Shaping a minibinder against a Patescibacteria nucleotidyltransferase

Our target is a nucleotidyltransferase from the Patescibacteria group, or possibly one domain of it.

Here is its sequence: MSKLEALFQQFQKAVARLKDVLEQEKNEYIRDSAIQRFEFTFDLSWKLIKTFLEENRGVICASPKGCFREAYAQSVLDYDEGWIEMTDTRNKTAHIYREELADEIYSKLSVYLNLFNELIEKLEKLSEN

We start from this 66-residue minibinder: ESLFEPFEDYEFDPDDFDEELDIAFQLVLLEMDAQGGFISREERRRFRREFEREFRRFLRRKAARQ

Predicted structure:
Amino acid sequence: MSKLEALFQQFQKAVARLKDVLEQEKNEYIRDSAIQRFEFTFDLSWKLIKTFLEENRGVICASPKGCFREAYAQSVLDYDEGWIEMTDTRNKTAHIYREELADEIYSKLSVYLNLFNELIEKLEKLSEN
Amino acid sequence: ESLFEPFEDYEFDPDDFDEELDIAFQLVLLEMDAQGGFISREERRRFRREFEREFRRFLRRKAARQ
Repeated sequence: MSKLEALFQQFQKAVARLKDVLEQEKNEYIRDSAIQRFEFTFDLSWKLIKTFLEENRGVICASPKGCFREAYAQSVLDYDEGWIEMTDTRNKTAHIYREELADEIYSKLSVYLNLFNELIEKLEKLSEN
Repeated sequence: ESLFEPFEDYEFDPDDFDEELDIAFQLVLLEMDAQGGFISREERRRFRREFEREFRRFLRRKAARQ
């Protein structure tokens, strides 16, 4: 199994874990679990994109925002400012000092889940061709 | 040791240690979550540093077998 195939399978697992927790009735523990799952799912998403671009397009990117912009330029992603927003949201998770911030982040996760699913669908279609 | 068993067959680029460390750490966090684990951000930062040391040892042992 190639590194790219392994990353893609693990990313799909991470997205499924995020989806599962977001289907649960919200409480403090569900919220905190969802944020943690978002964190590693986001981190894997741009590493997956980075690996895909290096192996299949011969281009290098070195940051989340850089990789999302390059993925759009290479037609791996459709345009969506949500990828840039997710990067900012991910950075905020390092400094959650208040319940209100945690609740704010949690409220955005379903929209981010849709973007992760779109990435999965796009990569599945590209690997079939 | 069992922490790294899933990585025995992975092809790591030794020239990009920081990238490979980042990937491996996220995969371990995913596995811990799948087994019902949760750790605070402070505990995660501490675990990250310990993980780096163990990951270096793992890569040295794997290289020595080649």

The site is mostly helical. The target offers hydrophobic surface at L7, A14, F40 and L44, positive charges at K3, K13, R17, R37, K47 and K50, and negative ones at D32, E39 and D43. The binder lays its second helix across this face, with a loop and its third helix reaching toward target Q36 and E39.

Every structure and outcome here is computed, and none has been checked by experiment. Each trial edits the best design so far, which we call the baseline.

We begin with D22W/D33T, which is predicted to underperform the baseline by a wide margin. Both aspartates sit in the binder's second helix, D22 forming a salt bridge with target K47, and D33 with target R17 and R37. The variant cannot be placed reliably. Losing negative charge opposite these basic residues is a plausible cause, though we cannot divide the blame.

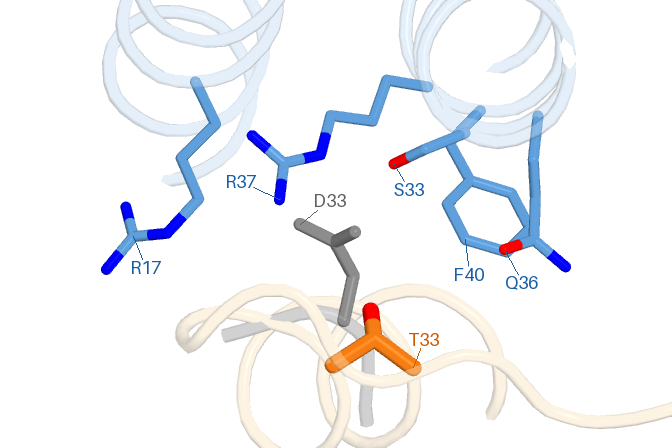
D33T near target R17, R37 and F40, with the old side chain in gray, the new one in orange and target residues in blue. Only one of the repeated predictions is pictured each time, with dashes for its possible hydrogen bonds; the text follows the consensus of the predictions, so the two can differ.

After E11D/F38L, the binder is expected to bind much more loosely. Both positions are in binder loops: E11 only grazes target K3, while F38 rests against target D32 and Q36. No dependable binding geometry emerges. Leucine may be a poor substitute for the broad aromatic ring, but the shortened acid could also contribute.

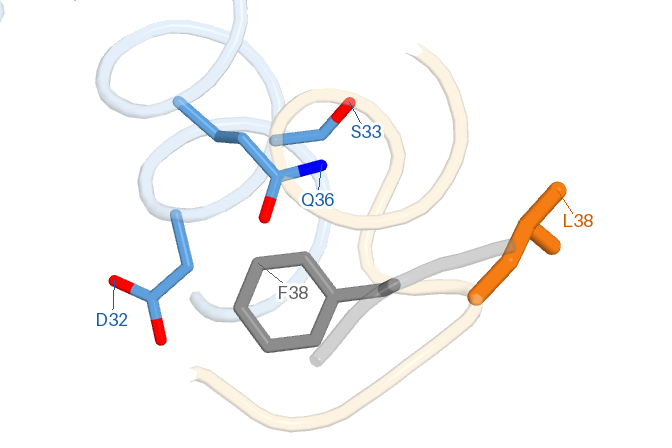
F38L overlaid on the baseline pose, beside target D32, S33 and Q36.

The D22F/R41P variant may well bind less tightly than the baseline, going by the prediction. Phenylalanine lies against target D43 and K47 but cannot keep the salt bridge. In the binder's third helix, R41 pairs with target E39 and hydrogen-bonds to the backbone of target T93, whereas proline makes no lasting contact. Binder Q26 also loses its hydrogen bond to target D43, so the added hydrophobic contact apparently fails to repay the polar losses.

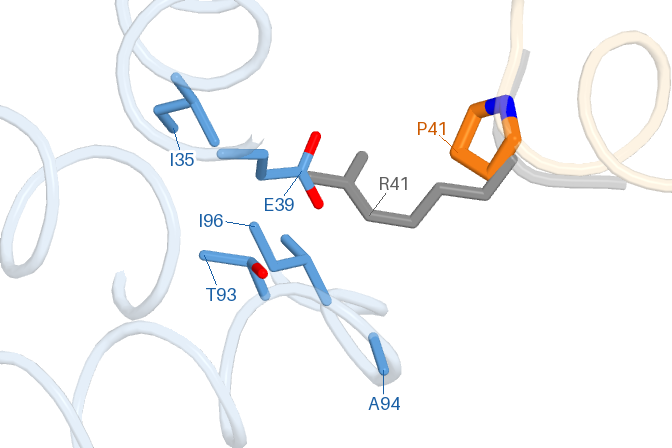
R41P with target E39, T93 and A94.

Next, L29N/R41G is predicted to fall far below the baseline. Binder L29, in the second helix, only brushes target F40, and glycine removes the side chain that reaches target E39 and T93. The model finds no convincing arrangement. Both new residues are also poor helix formers, which could add to the cost.

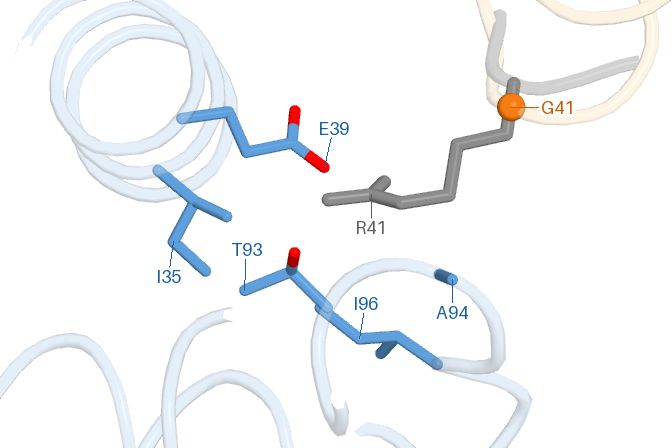
R41G beside target I35, E39 and T93.

With L30A/F38E, predicted binding is looser. Binder L30, in the second helix, nestles among target Q10, K13, A14 and F40, and alanine reaches only Q10 and F40. Binder E38 trades the ring's contacts for a hydrogen bond to target S33 and a salt bridge with target R37. Nearby contacts shift, with binder L27 gaining target A6 and L7 while binder Q26 lets go of target D43. The new interactions do not seem to cover the losses.

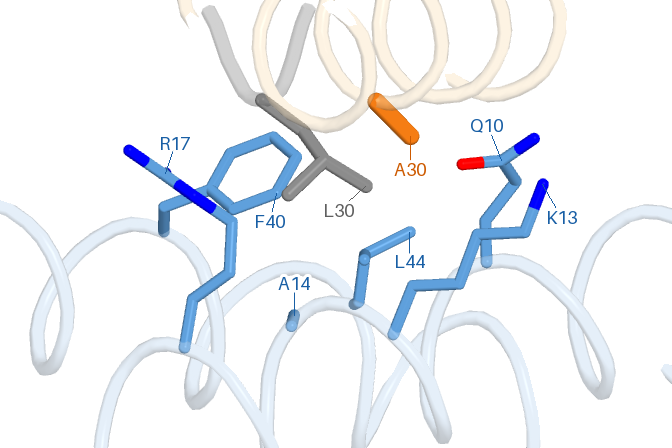
L30A among target Q10, K13, A14 and F40.

The E20P/I39N variant is expected to bind far less tightly than the baseline. Binder E20 forms a salt bridge with target K3, and binder I39, in the loop, just skims target Q36. The variant has no trustworthy placement. Proline removes the charge and may disturb the second helix, although the asparagine cannot be cleared.

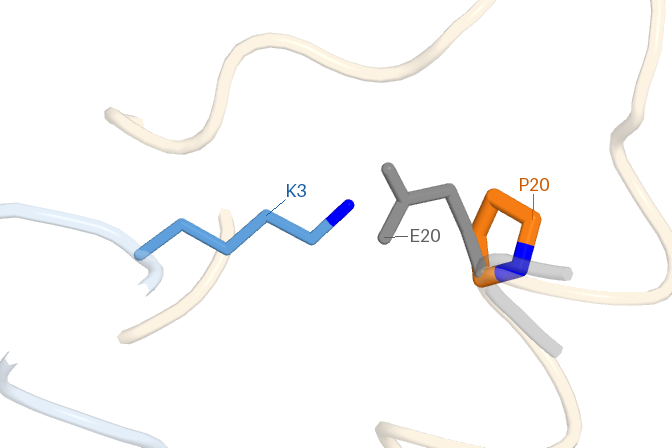
E20P opposite target K3.

E11L/L30M underperforms the baseline in the prediction. Binder L11 makes no lasting contact. Methionine at binder position 30 keeps target Q10, A14 and F40 and exchanges K13 for L44, while binder L29 and A34 settle against target F40 and R17, respectively. This looks like a reasonable fit, and the contacts do not readily explain the decline.

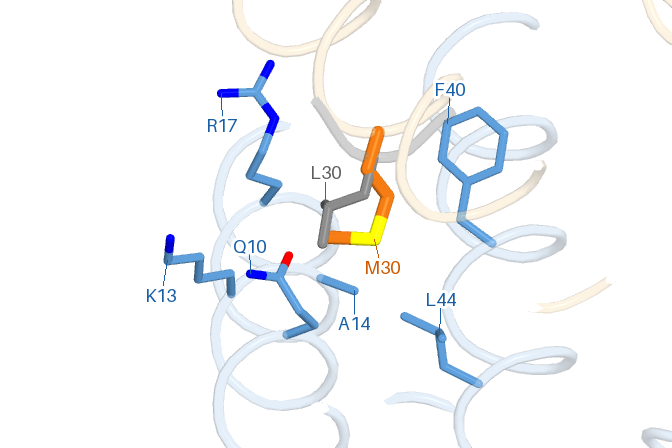
L30M with target Q10, A14, F40 and L44.

After D33H/R44Q, the binder is predicted to hold on much more loosely. Histidine replaces the acid facing target R17 and R37. Glutamine replaces a third-helix arginine that hydrogen-bonds to target Q36 and pairs with target E39. No reliable complex results, perhaps because these largely neutral replacements give up charge pairing in both helices.

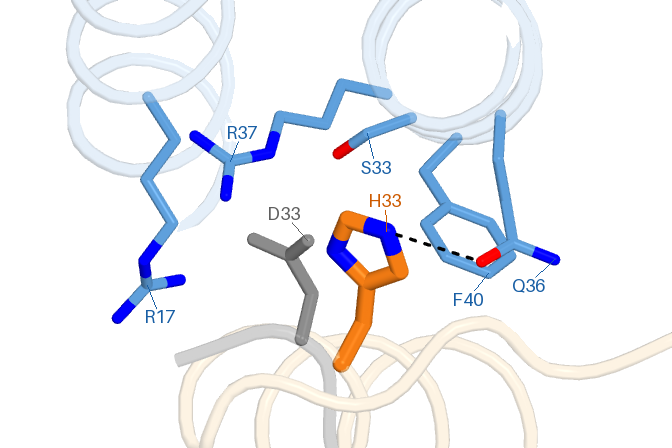
D33H near target R17, R37 and F40.

The E19K/L30E variant may well bind far less tightly, according to the model. Binder E19, in the second helix, lies against target K47 and K50 and forms a salt bridge with K47. The variant's position on the target is uncertain. Lysine would put like charges together, and glutamate at binder position 30 would bring a charge against target A14 and F40. Either could be costly.

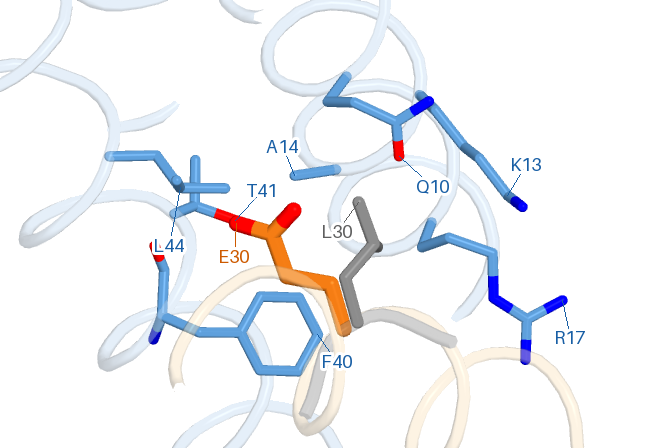
L30E overlaid on the baseline pose, among target Q10, K13, A14 and F40.

E11A/Q26L is predicted to trail the baseline badly. Binder E11 is peripheral, but Q26, in the second helix, lies against target F40 and L44 while hydrogen-bonding to target D43. Again the binder cannot be placed with confidence. Leucine might suit the hydrophobic neighbors, but it leaves the acid without that partner, which is a possible explanation.

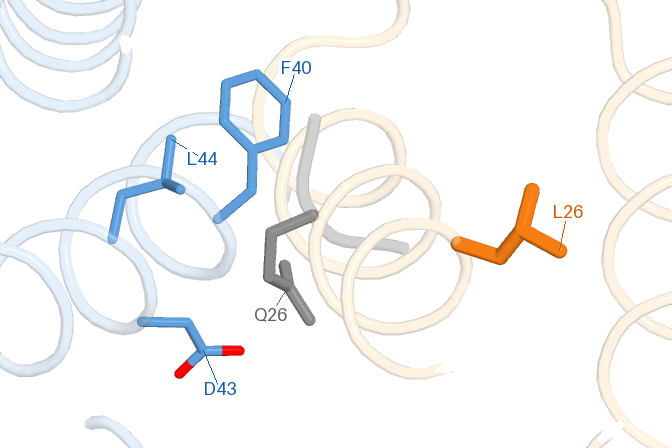
Q26L overlaid on the baseline pose, beside target F40, D43 and L44.

After L27P/E31K, we expect looser binding. Binder L27 touches target Q10 and L44, and proline keeps only Q10. Binder E31 pairs with target K13, whereas lysine finds no steady partner. Binder L29 gains contact with target F40, but binder Q26 loses target D43. A proline in the middle of the second helix and a reversed charge are both plausible liabilities.

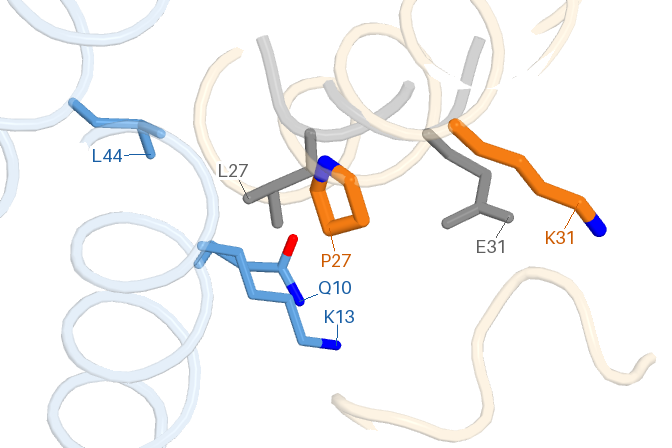
L27P/E31K with target Q10, K13 and L44.

The E1Q/L27I variant may well bind more tightly than the baseline, the prediction says. The binder's first residue has no lasting target contact in either form. Isoleucine at position 27 keeps target Q10 and gives up L44, just as proline does, so losing that contact need not be harmful. The contacts do not explain the gain. We carry both edits forward as the new baseline.

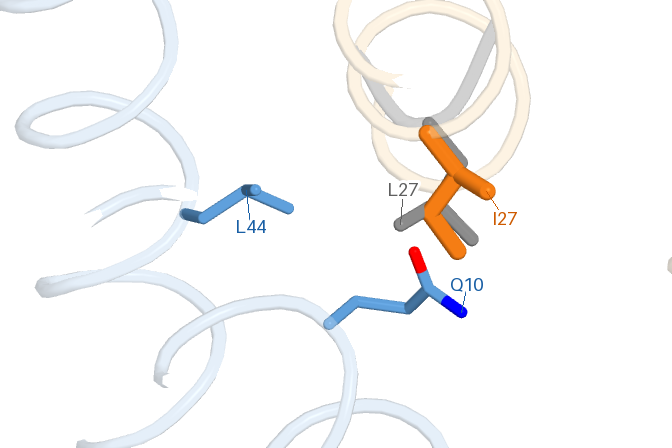
L27I beside target Q10 and L44.

E19D/I39L is predicted to outperform the baseline. The shorter acid at binder position 19 keeps its salt bridge with target K47 and its contact with K50, and adds a salt bridge with target K3. In the loop, binder L39 makes a backbone hydrogen bond to target Q36, which the isoleucine only skims. Either gain could be responsible, and both edits join the baseline.

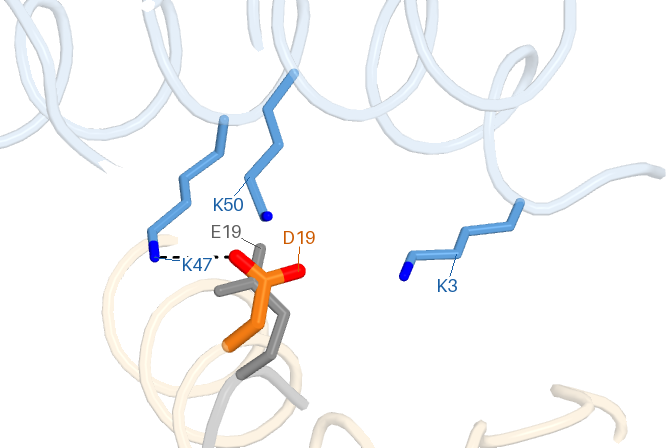
E19D among target K3, K47 and K50.

After I23Q/L29E, modelled binding is much looser. In the current baseline, binder I23 sits in the second helix against target L7 and K47, but glutamine only grazes target K3, L7 and T51. Binder E29 remains in marginal contact with target F40, and binder D22 no longer lies snugly against target K47. Making these two hydrophobic positions polar seems to loosen the helix's seating.

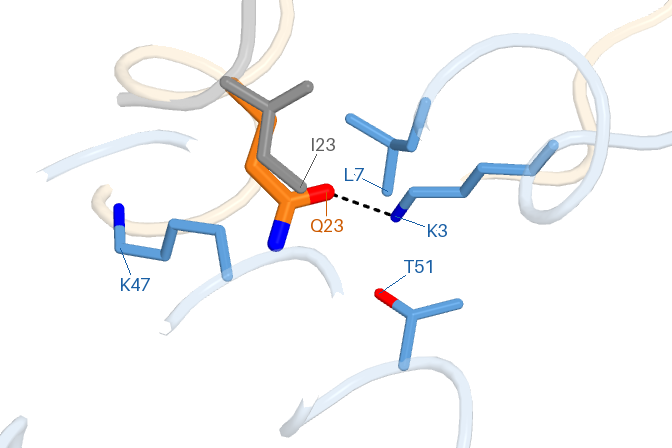
I23Q with target K3, L7, K47 and T51.

The F38E/R41P variant is expected to bind far less tightly than the baseline. It removes the binder's ring from target D32 and Q36, and its arginine from target E39 and T93. Each edit appears earlier in a variant that still docks, but here no reliable placement emerges. Perhaps this end of the interface cannot spare both, although the baseline has also changed since then.

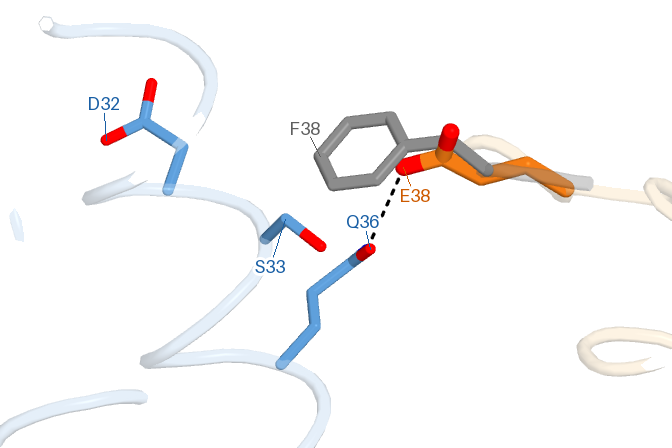
F38E near target D32, S33 and Q36.

D9S/E20D comes out ahead of the baseline in the prediction. Binder D9, in a loop, has no lasting target contact, while serine there makes a backbone-to-backbone hydrogen bond with target M1. Binder D20 keeps the salt bridge to target K3 with a shorter side chain. The loop may be settling closer to the target, though neither edit is tested alone. Both are carried forward.

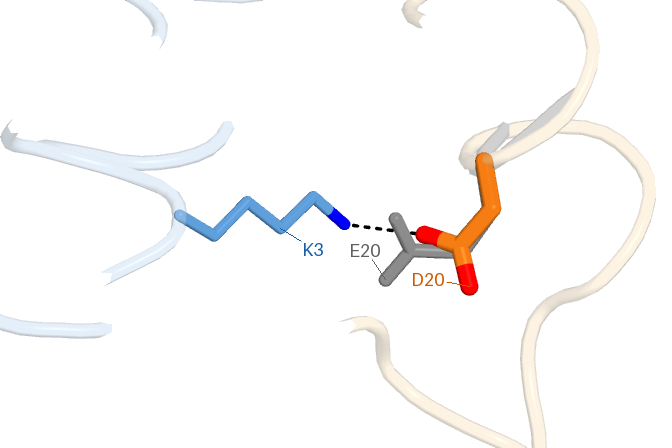
E20D facing target K3.

After D22G/R44A, the binder is predicted to bind much more loosely. Binder D22 pairs with target K47, and binder R44 lies against target Q36 and pairs with target E39. Neither small replacement keeps a steady contact. The lost salt bridges probably matter, and glycine may also destabilize the second helix.

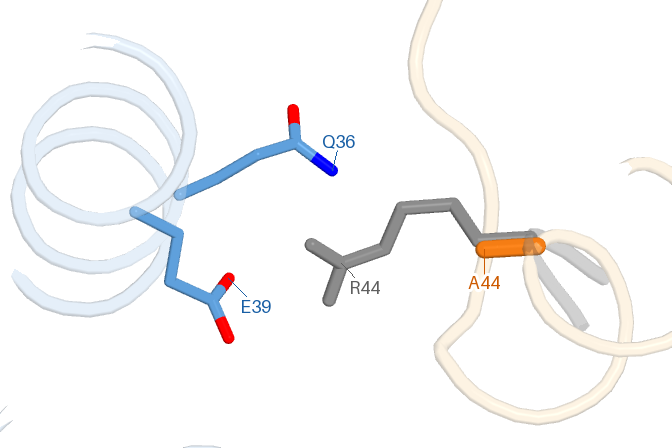
R44A beside target Q36 and E39.

The best design is therefore the one reached with D9S/E20D, carrying E1Q/D9S/E19D/E20D/L27I/I39L in all. It is predicted to be far better than the start, with a confidently modelled interface.

Its sequence is: QSLFEPFESYEFDPDDFDDDLDIAFQIVLLEMDAQGGFLSREERRRFRREFEREFRRFLRRKAARQ

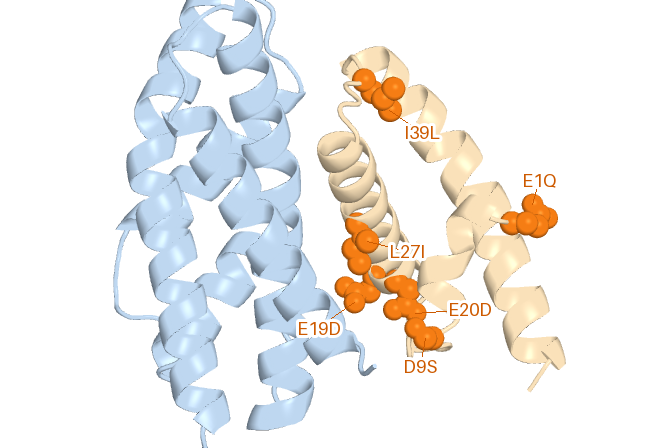
The final complex, with the target in pale blue, the binder in pale orange and side chains that differ from the start as orange spheres.

So what does this target want? Because the edits come in pairs, our reading of individual positions is an inference. The predictions favor a second helix with acids at binder positions 19, 20 and 22, facing target K3 and K47, and another at 33, facing target R17 and R37. The best design uses aspartate at all of them. In between, they favor hydrophobic side chains, with binder I23 against target L7, I27 against target Q10 and L30 against target A14 and F40, together with binder Q26 to hydrogen-bond to target D43.

Farther along, the predictions favor the aromatic binder F38 against target D32 and Q36, and arginines at binder positions 41 and 44 to meet target E39. Binder S9 and L39 add backbone hydrogen bonds from the loops. What they disfavor is removing or reversing the paired charges, making the hydrophobic contacts polar, and putting proline or glycine into the contacting helices. The predicted gains come with modest edits around the edges that leave the central interactions in place.